Side-chain swaps in a minibinder against a CopC domain

The target is a CopC domain-containing protein from Caulobacterales: MSKILFRAGVGALLAAALVTQASAHAHLVASEPANNAMGAAPKTIALHFSETLMPKFSKIEVSMNGAAVPVKAEIAKDTMTAVPASPFAPGTYQVKWHAVTADSHSVDGTVSFMVH

The starting binder is a helical miniprotein of 68 residues: PLSDEAIEQLASILMVPPGDEERLVAEVRRAEAEGRLEEVLIEKFIAEHGVTYEDAAELARKFLRNMQ

The predicted pose of the binder on its target:
Amino acid sequence: MSKILFRAGVGALLAAALVTQASAHAHLVASEPANNAMGAAPKTIALHFSETLMPKFSKIEVSMNGAAVPVKAEIAKDTMTAVPASPFAPGTYQVKWHAVTADSHSVDGTVSFMVH
Amino acid sequence: PLSDEAIEQLASILMVPPGDEERLVAEVRRAEAEGRLEEVLIEKFIAEHGVTYEDAAELARKFLRNMQ
Repeated sequence: MSKILFRAGVGALLAAALVTQASAHAHLVASEPANNAMGAAPKTIALHFSETLMPKFSKIEVSMNGAAVPVKAEIAKDTMTAVPASPFAPGTYQVKWHAVTADSHSVDGTVSFMVH
Repeated sequence: PLSDEAIEQLASILMVPPGDEERLVAEVRRAEAEGRLEEVLIEKFIAEHGVTYEDAAELARKFLRNMQ
């Protein structure tokens, strides 16, 4: 499966396009915290991608209950990191990311985690 | 001319909302007909991402090379 382009083929329904990503295109390889993880407040959010990113065209944003959570983002090589301005309070967080790769492909998605 | 798939990829890079993709298609086709596609892509990348002309031009050229 290492090089097969994986597509679900949905023209007007962009949410389904994330299912169509292929191993030859950028995709999220791992996240810390993992999607839907529950635990102690992480000191850093880290997202690892399958390809090198273009930092100036890529973004990572964190929110809680629809409100932006201030973070210092660093995007370099195949990684995005976000360090919160203040320790994460208990709650459920959404991490919205948009990745543009060095070969001009893009993909976006979300990661959720819960702090107890 | 760019394929529909290439225009979808361009819409993703530009973070175009679902309701605006038809406008992007029309703008791309006009730019192609006018021989100004690279220039129009650069302008759009600068507008959406707030980057320098140099960075936008690099992305535009890579995009066009990869999609054609």

The site on the target combines strand residues K59, H98, V100, S104, H105, S106 and D108 with loop residues M54, K56, F57, A102 and D103. The binder approaches it with helix 1, helix 3, helix 4 and connecting loops. Nothing here comes from an experiment: the structures and all changes in binding are computed. Each trial makes one swap in the reference, meaning the best design so far, which at first is the starting binder.

What does I13Y do in the binder's first helix? It is predicted to weaken binding. The isoleucine only grazes target H98, S104 and S106, and with tyrosine there the complex has no reliable modelled arrangement. A large ring may be hard to fit into this spot, so the reference keeps I13.

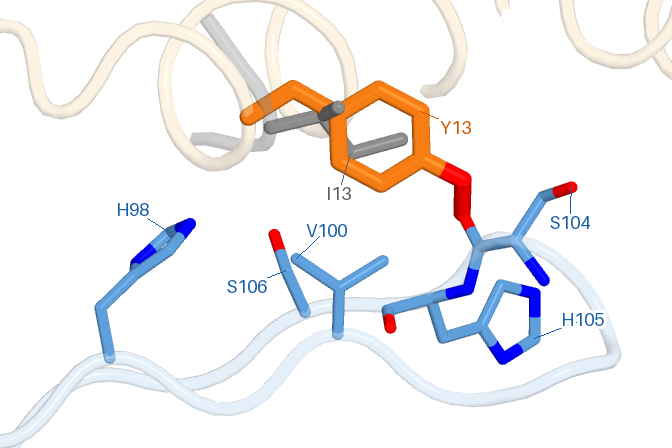
I13Y is shown near target H98, S104 and S106, with the old side chain gray, the new one orange and target residues blue. Each close-up shows one of several predicted models, with close polar atoms joined by dashes; the text counts only contacts that most of the models share.

How does D55W fare in helix 4? Computed binding goes down. The binder's aspartate lies against target K56 and forms a salt bridge with it. Tryptophan brings bulk and no negative charge, and the variant cannot be placed on the target with confidence. The missing charge pair is a plausible cause, and D55 stays.

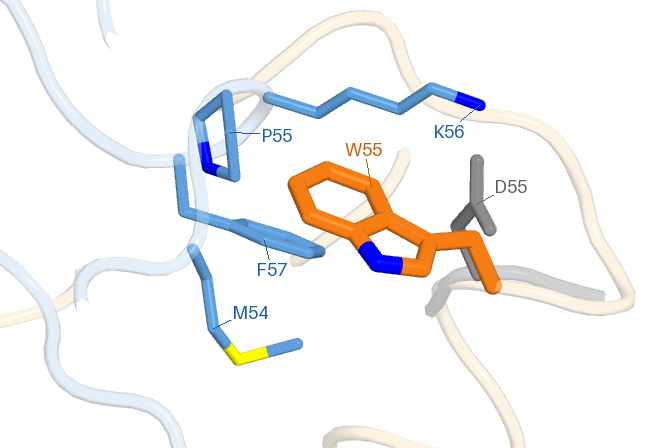
D55W, laid onto the earlier design's pose, is shown with target M54, K56 and F57.

What about E8N, early in helix 1? It is predicted to be harmless, with no gain either. Neither glutamate nor asparagine keeps a steady contact with the target, which probably explains why shortening the side chain and removing its charge goes unnoticed. The swap is not carried forward.

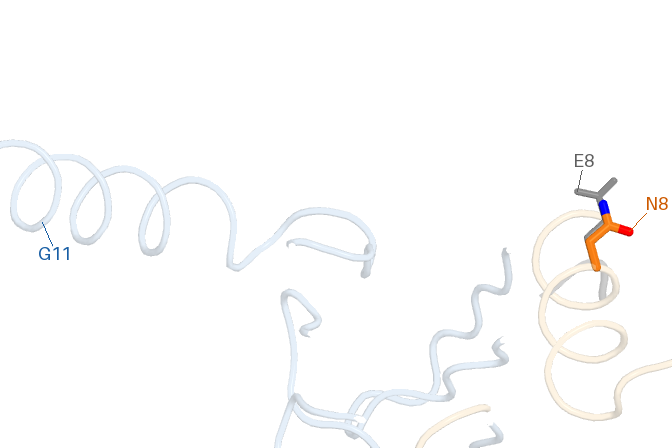
E8N is shown with target G11.

What happens with N66R, near the end of helix 4? This swap is predicted to boost binding. The asparagine hydrogen bonds to target S104 and the backbone of D103. Arginine keeps those links, adds hydrogen bonds to the S104 backbone and to H105, and rests against H105. Its length and several hydrogen bond donors seem to suit this polar stretch, enough to outweigh a lost bond between binder Q9 and the backbone of target S106. The R66 design becomes the reference.

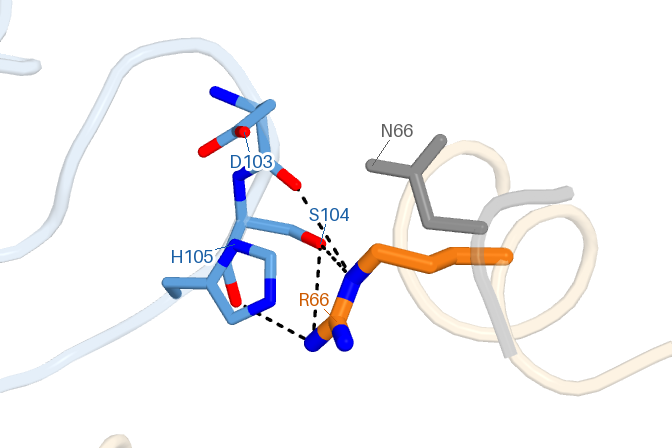
N66R is shown with target D103, S104 and H105.

How does arginine do in helix 1, as S12R? The variant is predicted to bind worse. The binder's serine hydrogen bonds to target S106 and, through its backbone, to H98. Arginine makes neither bond and merely brushes both residues. A short polar side chain appears better matched to this close approach to the target's strands, and S12 is retained.

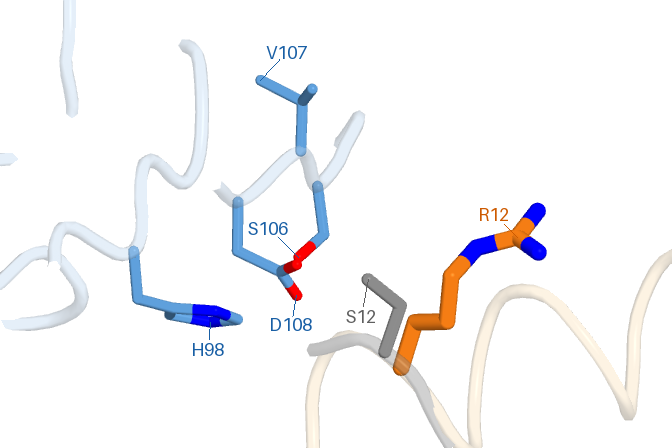
S12R is shown with target H98, S106, V107 and D108.

What follows from L59K, in the middle of helix 4? Computed binding drops sharply. The leucine nestles against target M54, F57 and S104, a largely greasy patch, while the lysine variant finds no dependable position on the target. Placing a charge against methionine and phenylalanine probably costs the favorable contact with water and gives little back. The reference keeps its leucine.

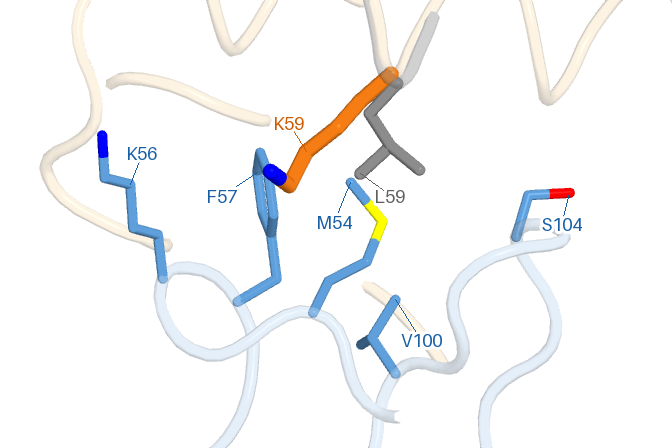
L59K, laid onto the earlier design's pose, is shown with target M54, F57, V100 and S104.

What does reversing a charge with R66D do? It is predicted to be very harmful. The arginine bonds to target D103, S104 and H105, and no trustworthy complex emerges with aspartate. Aspartate is much shorter, cannot donate hydrogen bonds to backbone carbonyls when charged, and may be repelled by target D103. That would fit an order of arginine first, asparagine next and aspartate last. R66 remains.

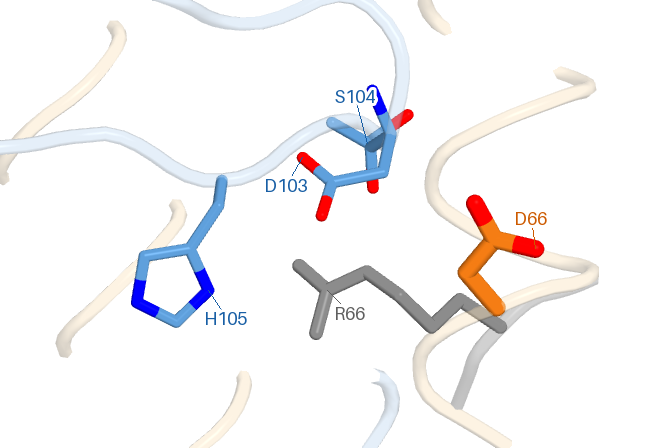
R66D is shown with target D103, S104 and H105.

How does the loop after helix 1 take M15N? The swap is predicted to diminish binding greatly. The binder's methionine lies across target K59 and H98, where its flexible, nonpolar chain can cover the lysine's hydrocarbon stem and the histidine ring. Asparagine is shorter and polar, so it probably cannot do the same, and the variant's placement is uncertain. M15 stays.

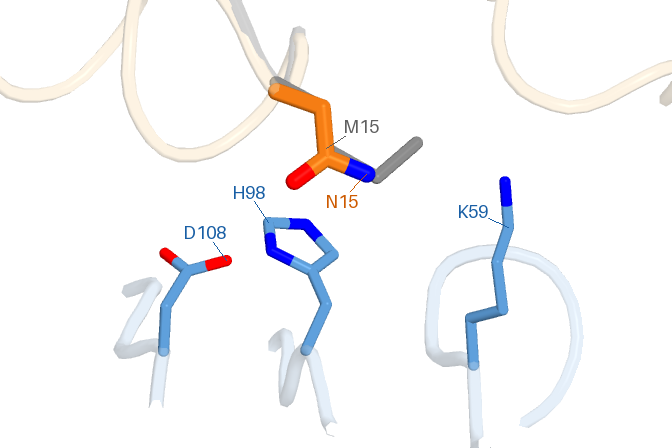
M15N is shown with target K59, H98 and D108.

What is the effect of D55L in helix 4? The design is predicted to bind far worse. Leucine is close to aspartate in shape but cannot form the salt bridge to target K56, and no convincing complex results. Taken with the tryptophan trial, this suggests that hydrophobic contact is no substitute for the charge pair. The aspartate is kept.

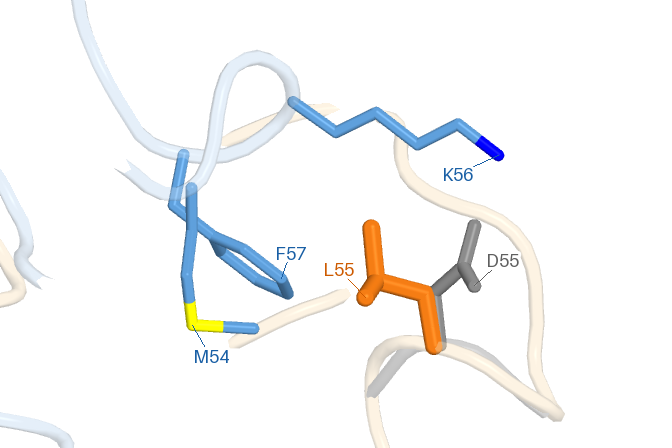
D55L, laid onto the earlier design's pose, is shown with target M54, K56 and F57.

What comes of trimming a helix 1 side chain with I13V? Computed binding falls. Valine is just one carbon smaller than the isoleucine, which lightly touches target H98, S104 and S106, yet the binder's position becomes unreliable. Such light contacts do not explain the result well. Since tyrosine also does worse, the position may need a close fit, perhaps within the binder itself. I13 stays.

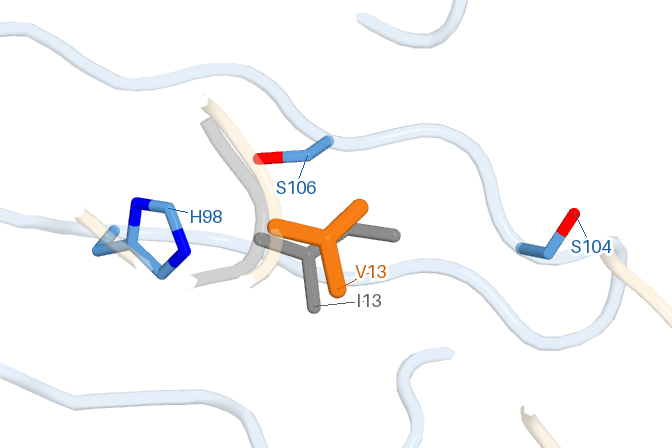
I13V is shown with target H98, S104 and S106.

Where does K62Q in helix 4 leave the design? It is predicted to weaken binding. The binder's lysine donates a hydrogen bond to the backbone of target A102. Glutamine can also donate, but it is shorter and neutral, and the variant has no well-defined place on the target. Reach or positive charge may matter at this loop, and the reference keeps K62.

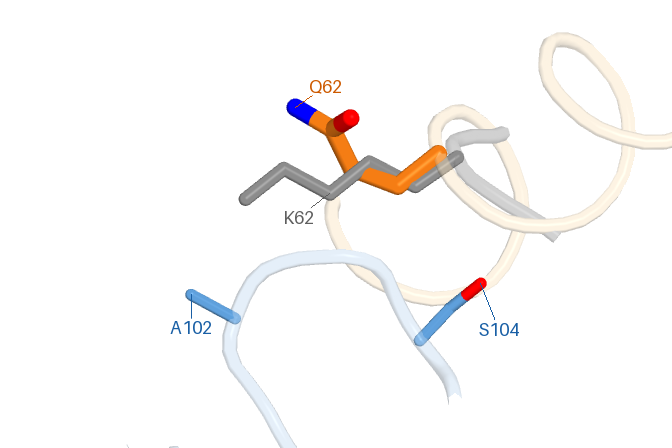
K62Q is shown with target A102 and S104.

How does helix 4 respond to A56P? Computed binding goes down steeply. The binder's alanine has only a glancing contact with target F57, so there is little direct interaction to lose, yet the proline variant yields no credible complex. Proline lacks the backbone NH that a helix relies on, and it probably distorts the stretch carrying binder D55 and L59. The swap is dropped.

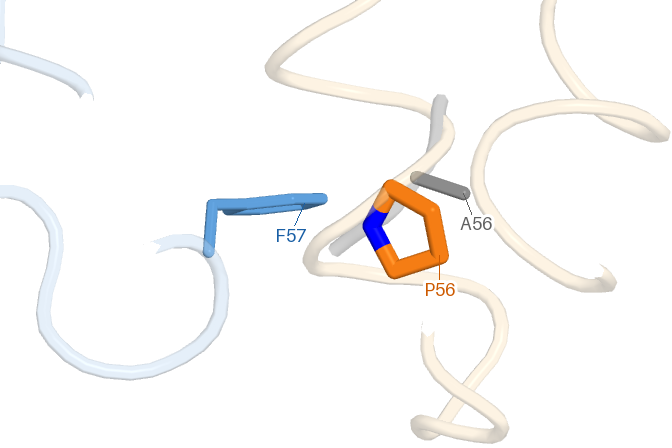
A56P, laid onto the earlier design's pose, is shown with target F57.

What if the acid in helix 4 is lengthened, with D55E? This is predicted to diminish binding. Glutamate has the same charge as aspartate but loses the salt bridge to target K56 and holds no steady target contact. Binder H49 and G50 pick up hydrogen bonds to K56 instead, apparently without making up the loss. Across the three substitutes, the likely requirement is a negative charge at aspartate's particular reach. D55 remains.

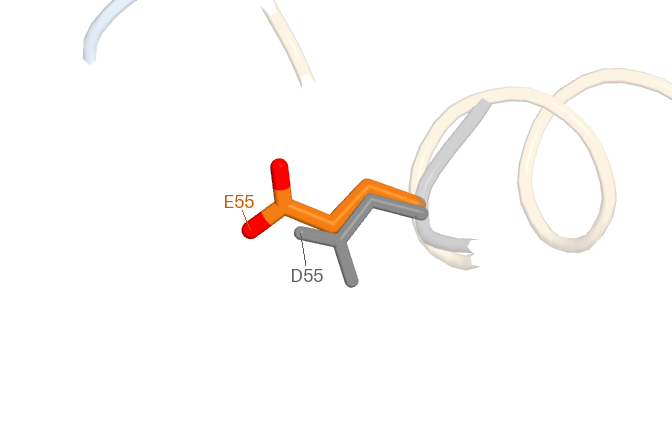
D55E is shown with the old binder laid onto the new pose, and no target residue is close enough to be drawn.

What does H49Y do in helix 3? It is predicted to strengthen binding greatly. The histidine leans on target F57. Tyrosine keeps that contact and extends a hydrogen bond to target H98, while binder S12 loses its backbone bond to H98. Either the larger, less polar ring or the new bond could account for the gain, and this trial alone cannot separate them. The design with Y49 and R66 is now the reference.

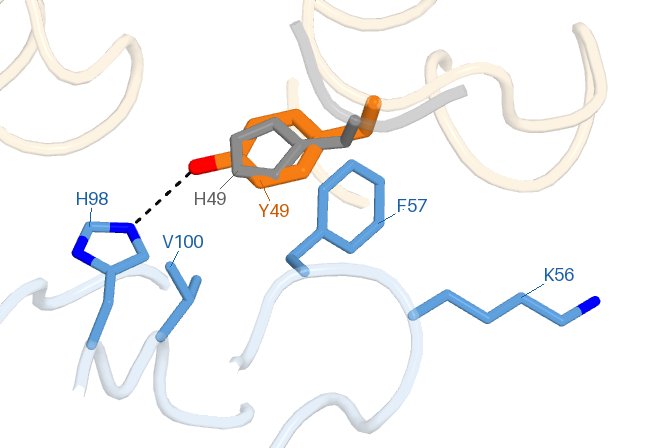
H49Y is shown with target K56, F57, H98 and V100.

How does K62N turn out in helix 4? It is predicted to bind much worse. Asparagine retains the hydrogen bond to the backbone of target A102, and binder F63 even gains contact with target S104, so the contacts do not account for the drop. Both amides tried here lack lysine's charge and length, which may matter more than the bond itself. Asparagine is also less comfortable in helices. K62 stays.

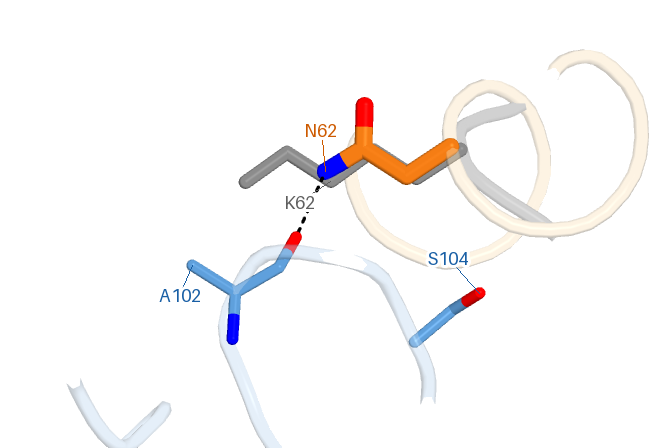
K62N is shown with target A102 and S104.

What about V51Y, in the loop between helices 3 and 4? The swap is predicted to be strongly harmful. The binder's valine sits against target F57, and with tyrosine the complex cannot be modelled with confidence. Binder Y49 and L59 already gather around the same phenylalanine, so there may be no room for another large ring. The reference keeps V51.

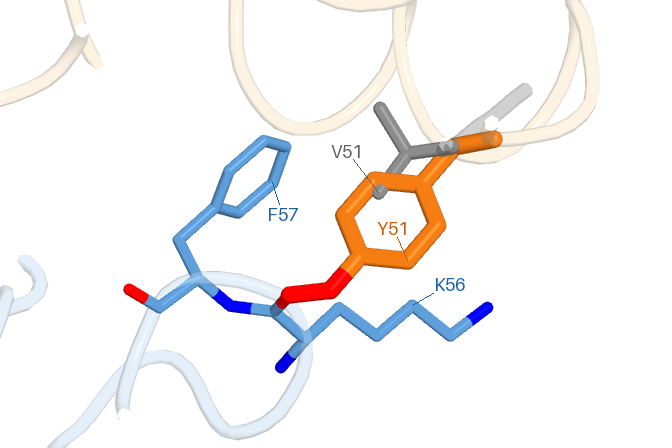
V51Y is shown with target K56 and F57.

What changes when Y49F removes a hydroxyl in helix 3? Computed binding stays about the same. Phenylalanine still rests on target F57 but cannot hydrogen bond to target H98. That bond therefore seems dispensable, and the earlier gain over histidine more likely comes from the six-membered aromatic ring. With no clear advantage to the swap, Y49 is retained.

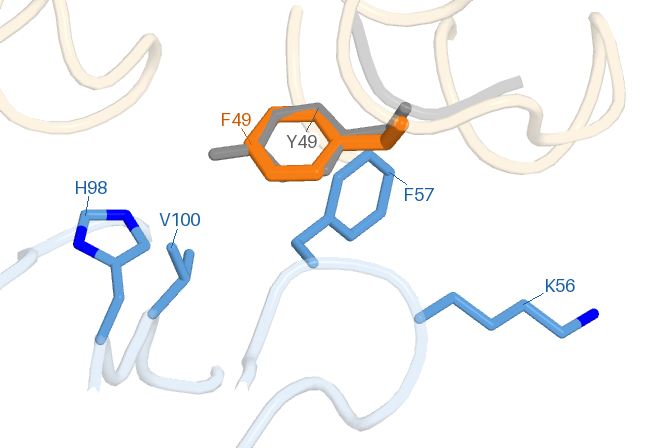
Y49F is shown with target K56, F57, H98 and V100.

How is I13E received in helix 1? It is predicted to weaken binding severely. In this reference the isoleucine sits against target S106, and glutamate leaves the binder without a reliable placement. A partly buried charge may be costly here. With larger, smaller and charged replacements all doing worse, the position appears to prefer isoleucine's size and nonpolar character, and I13 stays.

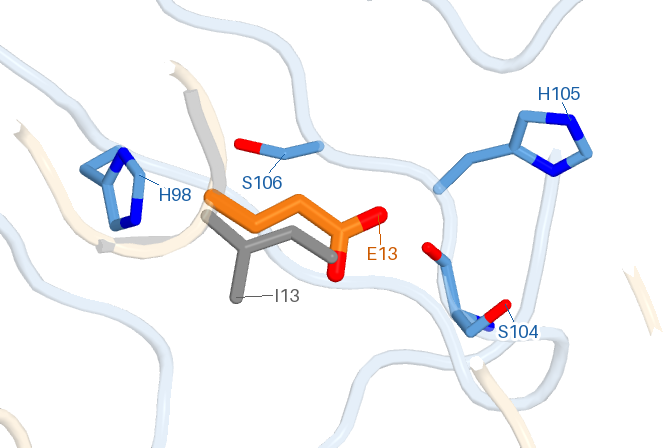
I13E, laid onto the earlier design's pose, is shown with target H98, S104 and S106.

What does the charge reversal E58R do in helix 4? Computed binding goes far down. The glutamate only skims target M54, so direct contacts do not explain why the arginine variant has no dependable complex. The new positive charge might repel target K56 or upset charge pairing along the binder's helix, but both ideas are conjecture. The swap is not kept.

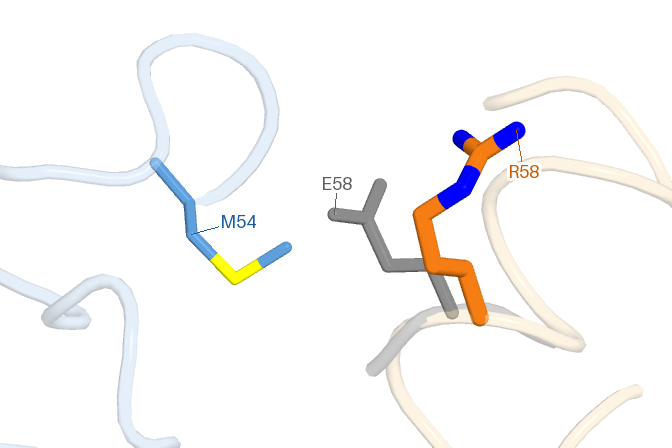
E58R, laid onto the earlier design's pose, is shown with target M54.

The best design overall carries H49Y and N66R, has a confidently modelled interface and is predicted to bind far better than the start: PLSDEAIEQLASILMVPPGDEERLVAEVRRAEAEGRLEEVLIEKFIAEYGVTYEDAAELARKFLRRMQ

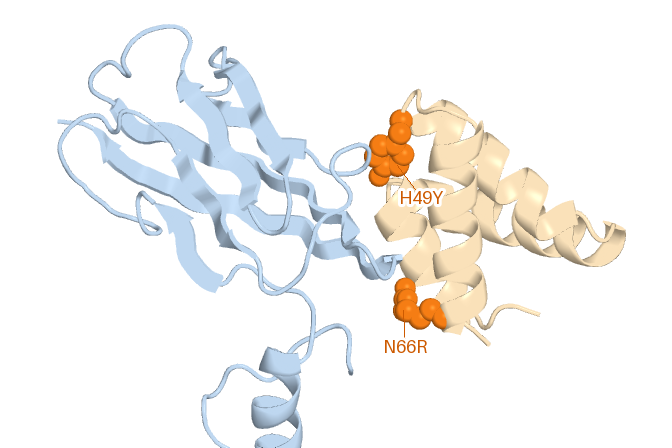
The final complex is shown with the target pale blue, the binder pale orange and the side chains that differ from the start as orange spheres.

What, then, does this target want from a binder? The predictions favor nonpolar cover around target F57: tyrosine or phenylalanine at binder position 49, a compact valine at 51, and leucine at 59, which also meets target M54, V100 and S104. Along the target's strands they favor a small serine at binder 12 and isoleucine at 13, both against S106, with methionine at 15 lying over target K59 and H98.

Around these, the predictions favor charged side chains of the right length. Binder D55 pairs with target K56, binder K62 reaches the backbone of target A102, and binder R66 bonds along target D103, S104 and H105. They disfavor charge at binder 13 or 59, a short polar residue at 15, extra bulk at 12, 13 or 51, amides at 62 and aspartate at 66. Even glutamate is a poor stand-in at 55. Proline at 56 and arginine at 58 are also best avoided, although the residues they replace hardly touch the target.